# Reading a Binder Interface: A Minibinder on an AbrB-Family Domain

## The starting design

The target is an AbrB/MazE/SpoVT family DNA-binding domain-containing protein from Candidatus Bathyarchaeota archaeon. The sequence shown may be one domain of it.

Target sequence: MPIQREDVSYIVEMLEKFFKTTLDERGRIYVPKEIRKKLLIKSGDKIFIKVEGDHLILYTTRAIRKKLMQLV

The binder is a minibinder of 81 residues.

Starting design: SVGNLTLSEVEDIVDIAAIIVIEYHETGRLSAGHAGILEGAIEVAREALETMEGMTEAQRRLMRQMADKIAAALEKWRRAQ

Computed backbone of the complex, before any changes:
Amino acid sequence: MPIQREDVSYIVEMLEKFFKTTLDERGRIYVPKEIRKKLLIKSGDKIFIKVEGDHLILYTTRAIRKKLMQLV
Amino acid sequence: SVGNLTLSEVEDIVDIAAIIVIEYHETGRLSAGHAGILEGAIEVAREALETMEGMTEAQRRLMRQMADKIAAALEKWRRAQ
């Protein structure tokens, strides 16, 4: 079945919601600048990593603290 | 005892407790084991507020606010049991 122009646009839109990074030989990951700007992450900020099943959840301390303060 | 903990270690304990509270809010579920962790974190935070030196007023205010939010969540959970 041939790919329609509308399907390509949808695929591009879906892919734009994901940010790709790599793991280096020392186990470090780069957090893209766009994410750091969007989430207001600064150099030196602490990040907690939770292993959940076969994937990682990264919590920034800023997000944790902000969300905790917003809870009723 | 908080006397053996650095401020960074206290903050980590409180931040991890905050994650547990957020997950409780999102899923509606909190285990008794995790509730025990919240209780311990509240105790550590409140002892640090009373005994640790070198905290700025901003740090004290934030830690007090976080401990209060964690305690409120724990109380809500206890009522639901």
């Amino acid at each position: 079945m041939p790919i329609q122009r509308e399907d390509v646009s949808y695929i591009v839109e879906m892919l734009e919601k994901f940010f790709k990074t790599t793991l280096d030989e020392r186990g470090r990951i780069y957090v893209p600048k766009e994410i750091r700007k969007k989430l207001l992450i600064k150099s030196g900020d602490k990040i907690f990593i939770k292993v959940e099943g076969d994937h990682l959840i990264l919590y920034t301390t800023r997000a944790i603290r902000k969300k905790l303060m917003q809870l009723v | 005892s908080v006397g053996n903990l650095t401020l960074s270690e206290v903050e980590d304990i409180v931040d991890i407790a905050a994650i547990i509270v957020i997950e409780y809010h999102e899923t509606g579920r909190l285990s008794a084991g995790h509730a025990g962790i919240l209780e311990g974190a509240i105790e550590v935070a409140r002892e640090a507020l009373e005994t640790m030196e070198g905290m700025t007023e901003a740090q004290r205010r934030l830690m007090r606010q976080m401990a209060d939010k964690i305690a409120a969540a724990l109380e809500k959970w206890r009522r639901a049991q």

The structures are computer models, and every verdict on binding comes from scoring a predicted interface, not from an experiment.

The binder sits on the target with helix 1 and helix 3. Along helix 1, I16 and I19 pack on target F48, and I19 also reaches target Y59 and I64. I22 covers target I64 and K67, while A18 and V21 rest on target L68. Acidic residues line the same helix: D12 pairs with target K46, D15 with target R65, E23 with target K50 and E26 with target K67. S8 hydrogen-bonds to target K46, and H25 packs on target L71.

Helix 3 adds L62, Q65, M66, K69 and I70, which gather around target R65, L68 and M69. K69 also hydrogen-bonds to the backbone of target L71. The site is therefore a greasy strip edged with positive charge.

## 1. D15N/K69R

The first variant changes D15 on helix 1 to asparagine and K69 on helix 3 to arginine. The pair is predicted to be harmful. In the working design, D15 packs on target F48 and forms a salt bridge with target R65, while K69 packs on target L68 and M69 and hydrogen-bonds to the backbone of target L71. The model does not place this variant reliably, so its new contacts cannot be read. Asparagine has no charge to offer R65, which may be part of the cost; the share due to K69R is unknown. The starting design remains the working design.

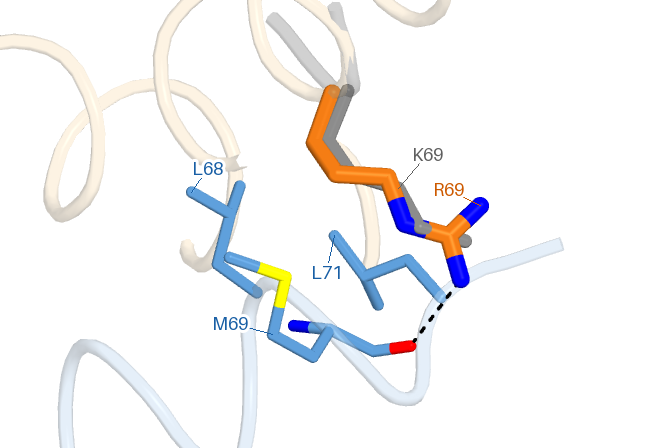
Close-up of K69R near target L68, M69 and L71, with the old side chain in gray, the new one in orange and the target's residues in blue. In every panel, a dashed line is a polar contact in that particular model; the text goes by what most predictions agree on, which may be fewer bonds.

## 2. A18G/E26I

Two helix 1 mutations come next: A18 to glycine and E26 to isoleucine. Together they are predicted to be harmful, and the working design stays as it was. A18 packs on target L68, and E26 makes a salt bridge with target K67. No trustworthy pose is available for the variant. Glycine lacks the methyl group that touches L68, and isoleucine cannot pair with a lysine, so either loss could contribute.

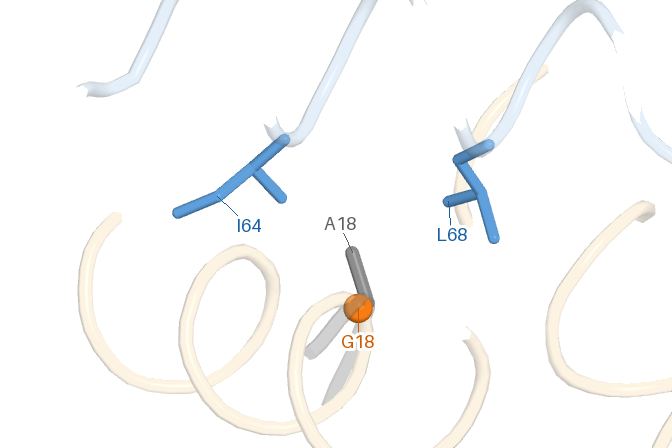
Close-up of A18G near target I64 and L68.

## 3. E11A/K69E

Here E11 on helix 1 becomes alanine and K69 on helix 3 becomes glutamate. The variant is predicted to be strongly harmful and is set aside. E11 makes only slight contact with target R65, whereas K69 has its packing on target L68 and M69 and its hydrogen bond to the backbone of target L71. The altered interface is not modelled with confidence. The reversal of charge at position 69 is the more drastic change and may matter more, but the two mutations are not separated.

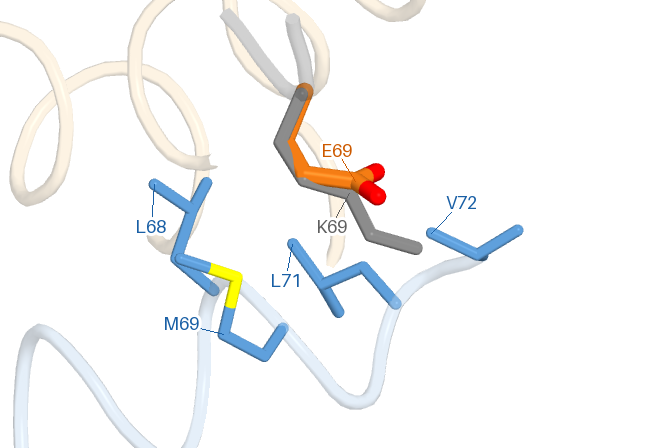
Close-up of K69E near target L68, M69, L71 and V72.

## 4. D15Y/K76R

This variant replaces D15 with tyrosine and K76, farther along helix 3, with arginine. It is predicted to be helpful and becomes the working design. D15 packed on target F48 and paired with target R65. Y15 keeps F48, adds packing on target T61, I64 and R65, and hydrogen-bonds to R65. K76 had no steady contact; R76 hydrogen-bonds to the backbone of target V72.

There are losses too: E26 gives up its salt bridge with target K67, M66 its packing on R65, and I70 its packing on L68. A large aromatic ring that still carries a polar group seems to suit this mixed patch, though R76 may share the credit.

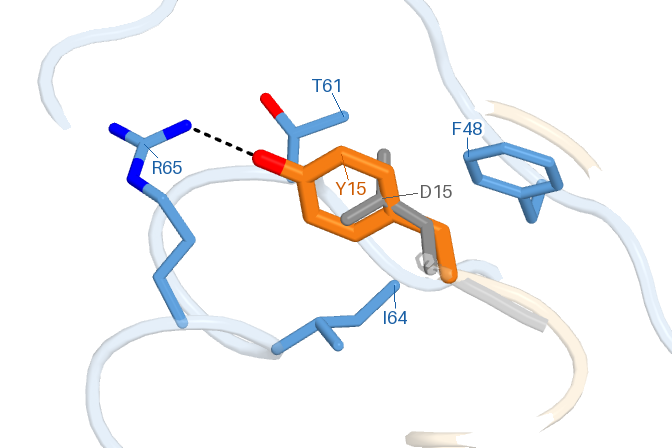
Close-up of D15Y near target F48, T61, I64 and R65.

## 5. A18Q/R76I

Building on Y15 and R76, this variant changes A18 to glutamine and R76 to isoleucine. It is predicted to be strongly harmful, so both residues revert. A18 packs on target L68, and R76 hydrogen-bonds to the backbone of target V72. The variant has no dependable pose. Glutamine is much larger than alanine and may not fit beside L68, while isoleucine cannot form the side-chain hydrogen bond that R76 makes. The trial does not say which matters more.

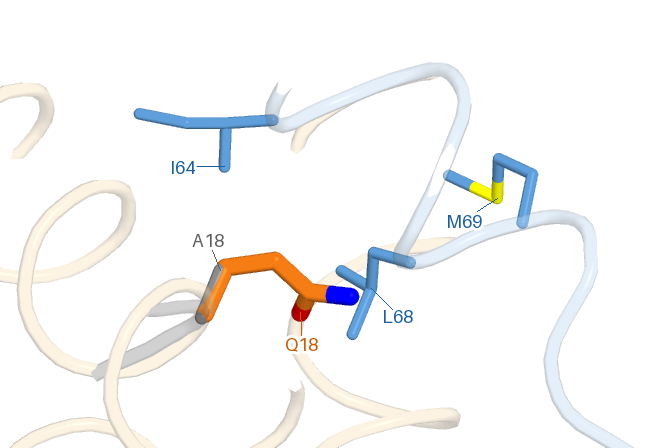
Close-up of A18Q near target I64, L68 and M69, with the variant laid onto the earlier design's pose.

## 6. I22L/E26Q

Both mutations lie on helix 1: I22 to leucine and E26 to glutamine. The variant is predicted to be harmful and is not kept. L22 still packs on target I64 and K67 and even adds target L71. E26, by now only grazing target K67, becomes a glutamine with no lasting contact. The loss of a negative charge near a lysine could hurt, but the contacts alone do not account for the result.

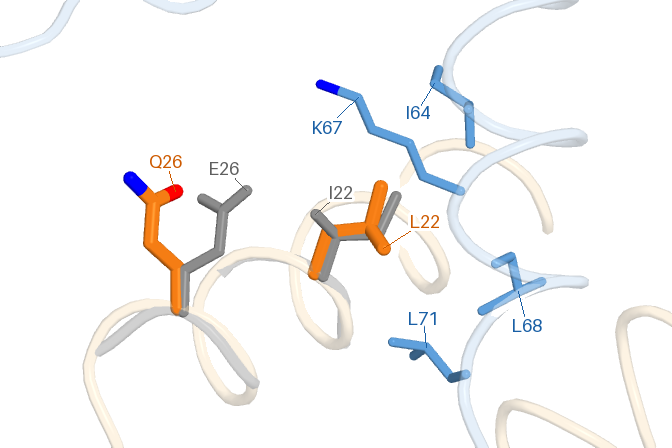
Close-up of I22L/E26Q near target I64, K67, L68 and L71.

## 7. E23A/Q65M

In this variant, E23 on helix 1 becomes alanine and Q65 on helix 3 becomes methionine. The prediction is strongly harmful, and the working design is unchanged. E23 packs on and forms a salt bridge with target K50 and hydrogen-bonds to target Y59, although it also lies near the like charge of target E52. Q65 packs on target M69. The variant's own contacts are too uncertain to interpret. Alanine can make neither polar interaction, a likely source of the damage, though Q65M is not ruled out.

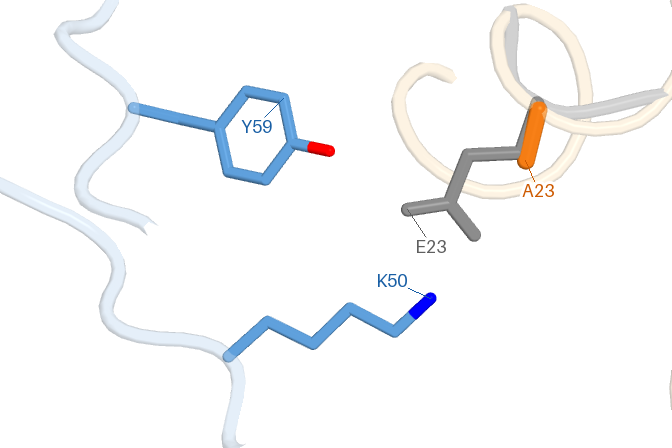
Close-up of E23A near target K50 and Y59, with the variant laid onto the earlier design's pose.

## 8. I19L/A73S

The next variant swaps I19 on helix 1 for leucine and A73 on helix 3 for serine. It is predicted to be helpful and becomes the new working design. L19 packs on the same three target residues as before: F48, Y59 and I64. S73 lightly touches target L71, where A73 had no steady contact.

Elsewhere, S8 gains a hydrogen bond from its backbone to target K46, E11 gains a salt bridge with K46, and I70 regains L68. D12 loses its packing on F48, and E23 loses its packing on K50 along with its closeness to E52. Leucine has the same size and greasiness as isoleucine but a different shape, which may settle the helix slightly differently; the pair cannot be untangled.

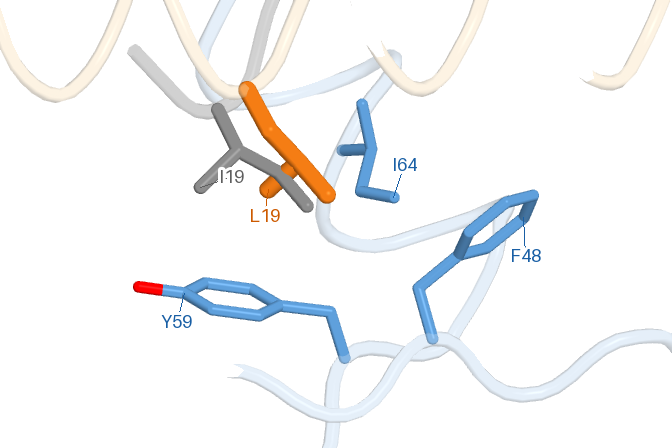
Close-up of I19L near target F48, Y59 and I64.

## 9. I13R/A32E/Q65E

Three mutations arrive together: I13 on helix 1 to arginine, A32 on helix 2 to glutamate, and Q65 on helix 3 to glutamate. The set is predicted to be helpful, and all three are carried forward. Positions 13 and 32 have no steady target contact before or after. E65 packs on target M69, just as Q65 did. I22 gains packing on target L68, while E11 loses its salt bridge with target K46. These modest shifts do not clearly explain the gain, and no single mutation can claim it.

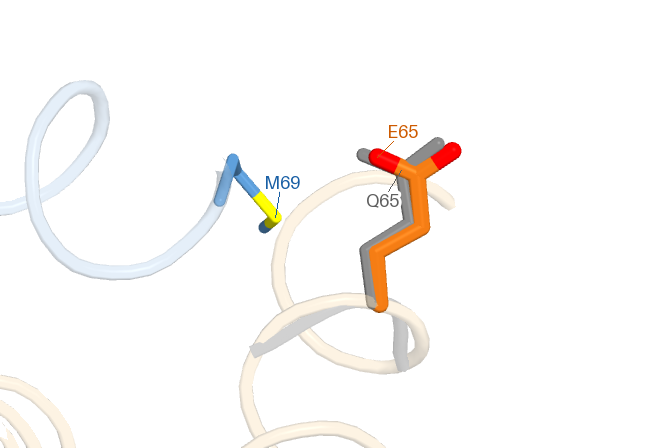
Close-up of Q65E near target M69.

## 10. V21A/E43D

V21 on helix 1 becomes alanine, and E43 on helix 2 becomes aspartate. The variant is predicted to be harmless, with no real change, and the working design stands. V21 packs on target L68; the smaller A21 only brushes L68 and L71. Position 43 does not steadily touch the target in either form. M66 also loses its packing on target M69. The small contact made by V21 may simply contribute little.

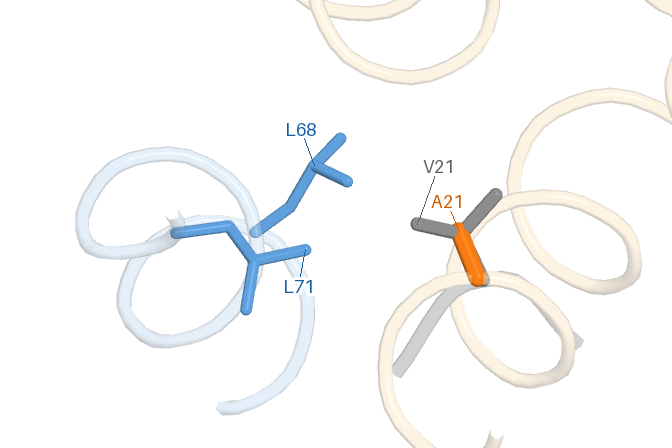
Close-up of V21A near target L68 and L71.

## 11. H34N/V44T/A67K

This variant changes H34 and V44 on helix 2 to asparagine and threonine, and A67 on helix 3 to lysine. It is predicted to be about neutral, and it does not replace the working design. None of the three positions has a steady target contact before or after mutation. That fits the outcome: polar replacements away from the interface leave the modelled contacts alone.

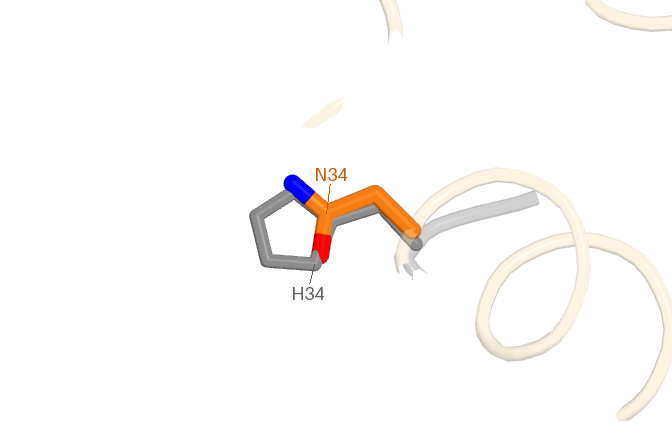
Close-up of H34N, where no target residue lies close enough to be drawn.

## 12. E9Q/V21A

V21A returns, now beside E9 to glutamine, also on helix 1. Again the prediction is a harmless change, and the working design is retained. E9 and Q9 both lack steady target contact. As before, alanine trades V21's packing on target L68 for faint touches on L68 and L71. This time I22 loses its packing on target I64. With two different partners, V21A makes little difference, which suggests that valine's extra bulk is not essential here.

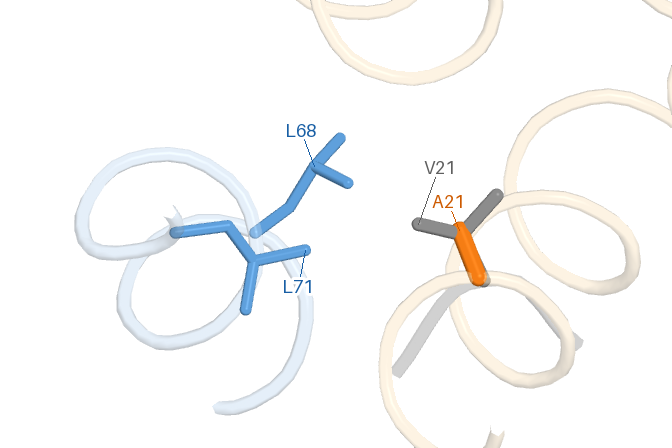
Close-up of V21A, here paired with E9Q, near target L68 and L71.

## 13. D12Q/K69I

D12 on helix 1 becomes glutamine, and K69 on helix 3 becomes isoleucine. The combination is predicted to be strongly harmful and is rejected. D12's salt bridge with target K46 disappears, although Q12 packs on target F48. I69 keeps packing on target L68 and M69 and adds V72, but the hydrogen bond to the backbone of L71 is gone. M66 also loses M69. Extra greasy contact apparently does not repay the loss of two polar interactions.

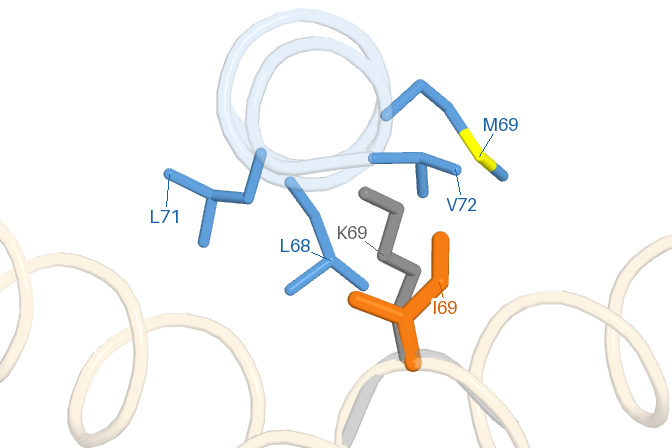
Close-up of K69I near target L68, M69, L71 and V72.

## 14. E11K/L19D

Two more helix 1 mutations follow: E11 to lysine and L19 to aspartate. They are predicted to be strongly harmful, and neither is kept. E11 only skims target K46, and K11 has no steady contact. L19's packing on target F48, Y59 and I64 vanishes; D19 instead forms a salt bridge with target K50. M66 loses M69 as well. A charged side chain is a poor match for that greasy pocket, which probably outweighs the new ion pair.

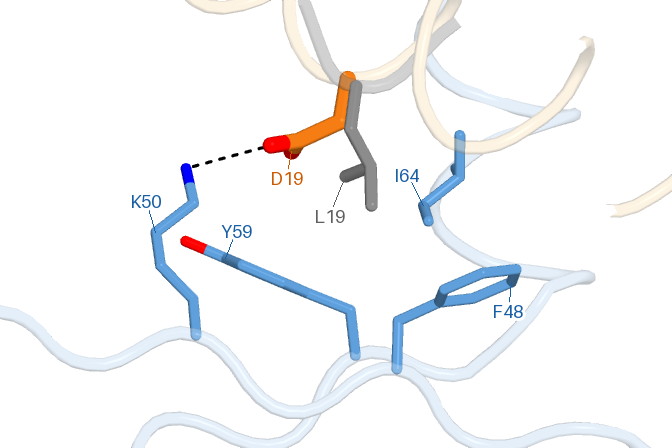
Close-up of L19D near target F48, K50, Y59 and I64.

## 15. Y15L/I22M

Y15 becomes leucine and I22 becomes methionine, both on helix 1. The variant is predicted to be strongly harmful, leaving the working design in place. L15 still packs on target F48, T61 and I64 but loses both packing and hydrogen bonding with R65. M22 keeps target I64 and K67, gains Y59 and loses L68. D12 gains packing on K46, while M66 loses M69. Leucine is greasy but lacks tyrosine's ring and polar group, a plausible part of the penalty.

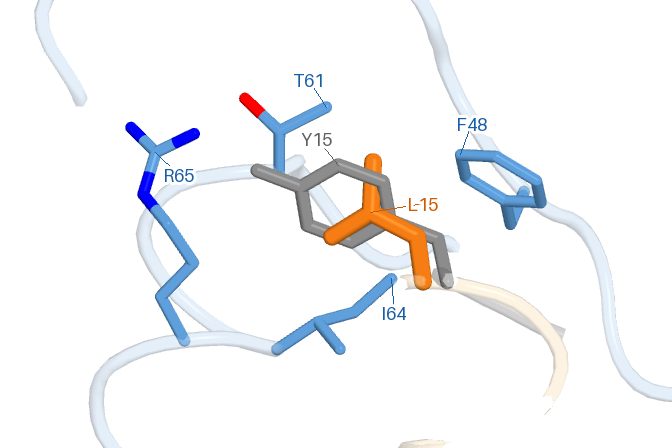
Close-up of Y15L near target F48, T61, I64 and R65.

## 16. Y15V/L19V/I22L

Three helix 1 residues change at once: Y15 and L19 to valine, and I22 to leucine. The prediction is strongly harmful, and none is adopted. V15 keeps target F48 and I64 but loses T61 and R65. V19 keeps F48 and I64 but loses Y59. L22 exchanges L68 for L71. E26 gains a salt bridge with target K50, yet S8 loses K46, E23 loses its salt bridge with K50, and M66 loses M69. The two valines are smaller than the residues they replace and probably leave the surface less well covered.

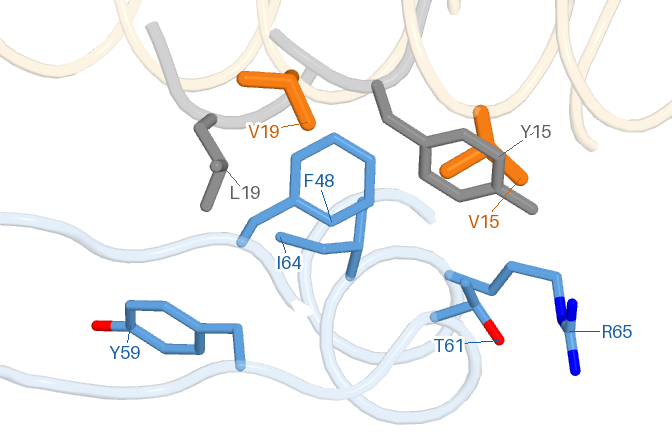
Close-up of Y15V/L19V near target F48, Y59, T61, I64 and R65.

## 17. I16F/M66V/K69V

I16 on helix 1 becomes phenylalanine, while M66 and K69 on helix 3 both become valine. Together they are predicted to be harmful, so the working design persists. F16 packs on target F48, as I16 did. V66 holds target R65 and L68 but drops M69. V69 packs on L68, M69 and V72 without the hydrogen bond to the backbone of L71. I22 and I70 also lose their packing on I64 and L68, respectively. Valine's shorter, nonpolar side chain may be the problem on helix 3, but the three effects are not isolated.

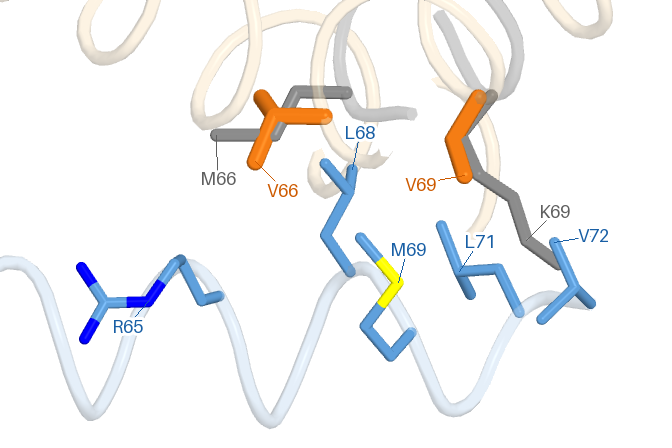
Close-up of K69V/M66V near target R65, L68, M69, L71 and V72.

## 18. I22N/R76S

The last variant turns I22 into asparagine and R76 into serine. It is predicted to be harmful and is not carried forward. I22 packs on target I64, K67 and L68. N22 keeps only K67 by packing, though it hydrogen-bonds to the backbone of I64 and L68. R76, which now barely meets target V72, becomes a serine with no steady contact. D12 and E26 gain packing on K46 and K67, while Y15 and M66 lose theirs on R65. A polar side chain seems a weak substitute for greasy cover at position 22.

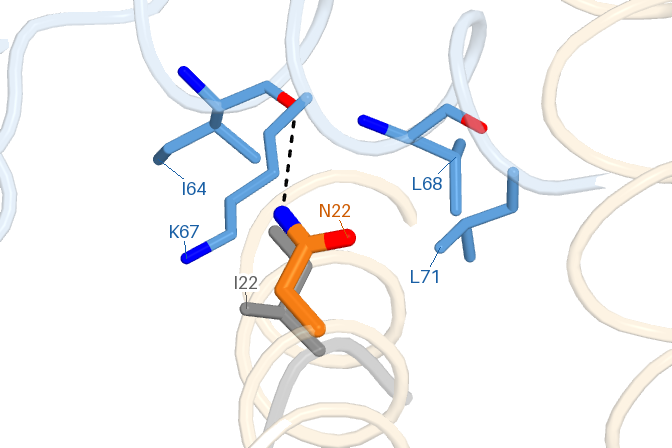
Close-up of I22N near target I64, K67, L68 and L71.

## The final design

The best design overall is the working design reached with I13R/A32E/Q65E, which also carries D15Y, K76R, I19L and A73S. It is predicted to be far better than the starting design, and its interface is modelled with confidence.

Final design: SVGNLTLSEVEDRVYIAALIVIEYHETGRLSEGHAGILEGAIEVAREALETMEGMTEAQRRLMREMADKIAASLERWRRAQ

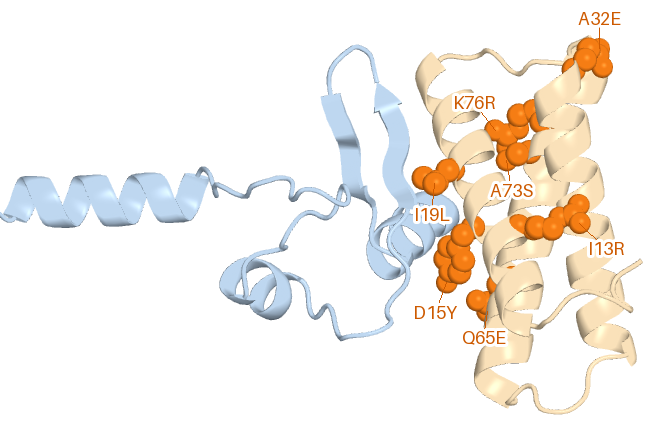
The whole final complex, with the target in pale blue, the binder in pale orange and the side chains that differ from the start as orange spheres.

## What this target wants from a binder

The predictions favor a greasy face on helix 1. Position 15 does best with tyrosine, which covers target F48, T61, I64 and R65 and adds a hydrogen bond to R65; asparagine, leucine and valine all appear in worse variants. Position 19 favors leucine against F48, Y59 and I64, with aspartate and valine in strongly harmful combinations. Position 22 favors isoleucine: leucine, methionine and asparagine all accompany losses, though never alone. Position 18 favors small alanine beside L68, since both glycine and glutamine appear in worse variants. Position 21 is more forgiving.

Around that face, the predictions favor negative charge opposite the target's lysines, with D12 facing K46 and E23 facing K50. Glutamate at position 26 also looks worth keeping near K67, although its contact there is unsteady. The evidence for all three comes from combined mutations.

On helix 3, lysine at position 69 is the safest choice, combining packing on L68 and M69 with a hydrogen bond to the backbone of L71. Arginine, glutamate, isoleucine and valine all appear in worse variants, again with partners. M66 supports the same patch, and glutamate is compatible with position 65.

What the predictions advise against is placing charge in the pocket around F48, Y59 and I64, trimming the large side chains that cover it, or giving up polar contacts at its edge for a little more grease. Positions without target contact, such as 34, 44 and 67, tolerate change, but they offer no clear route to improvement.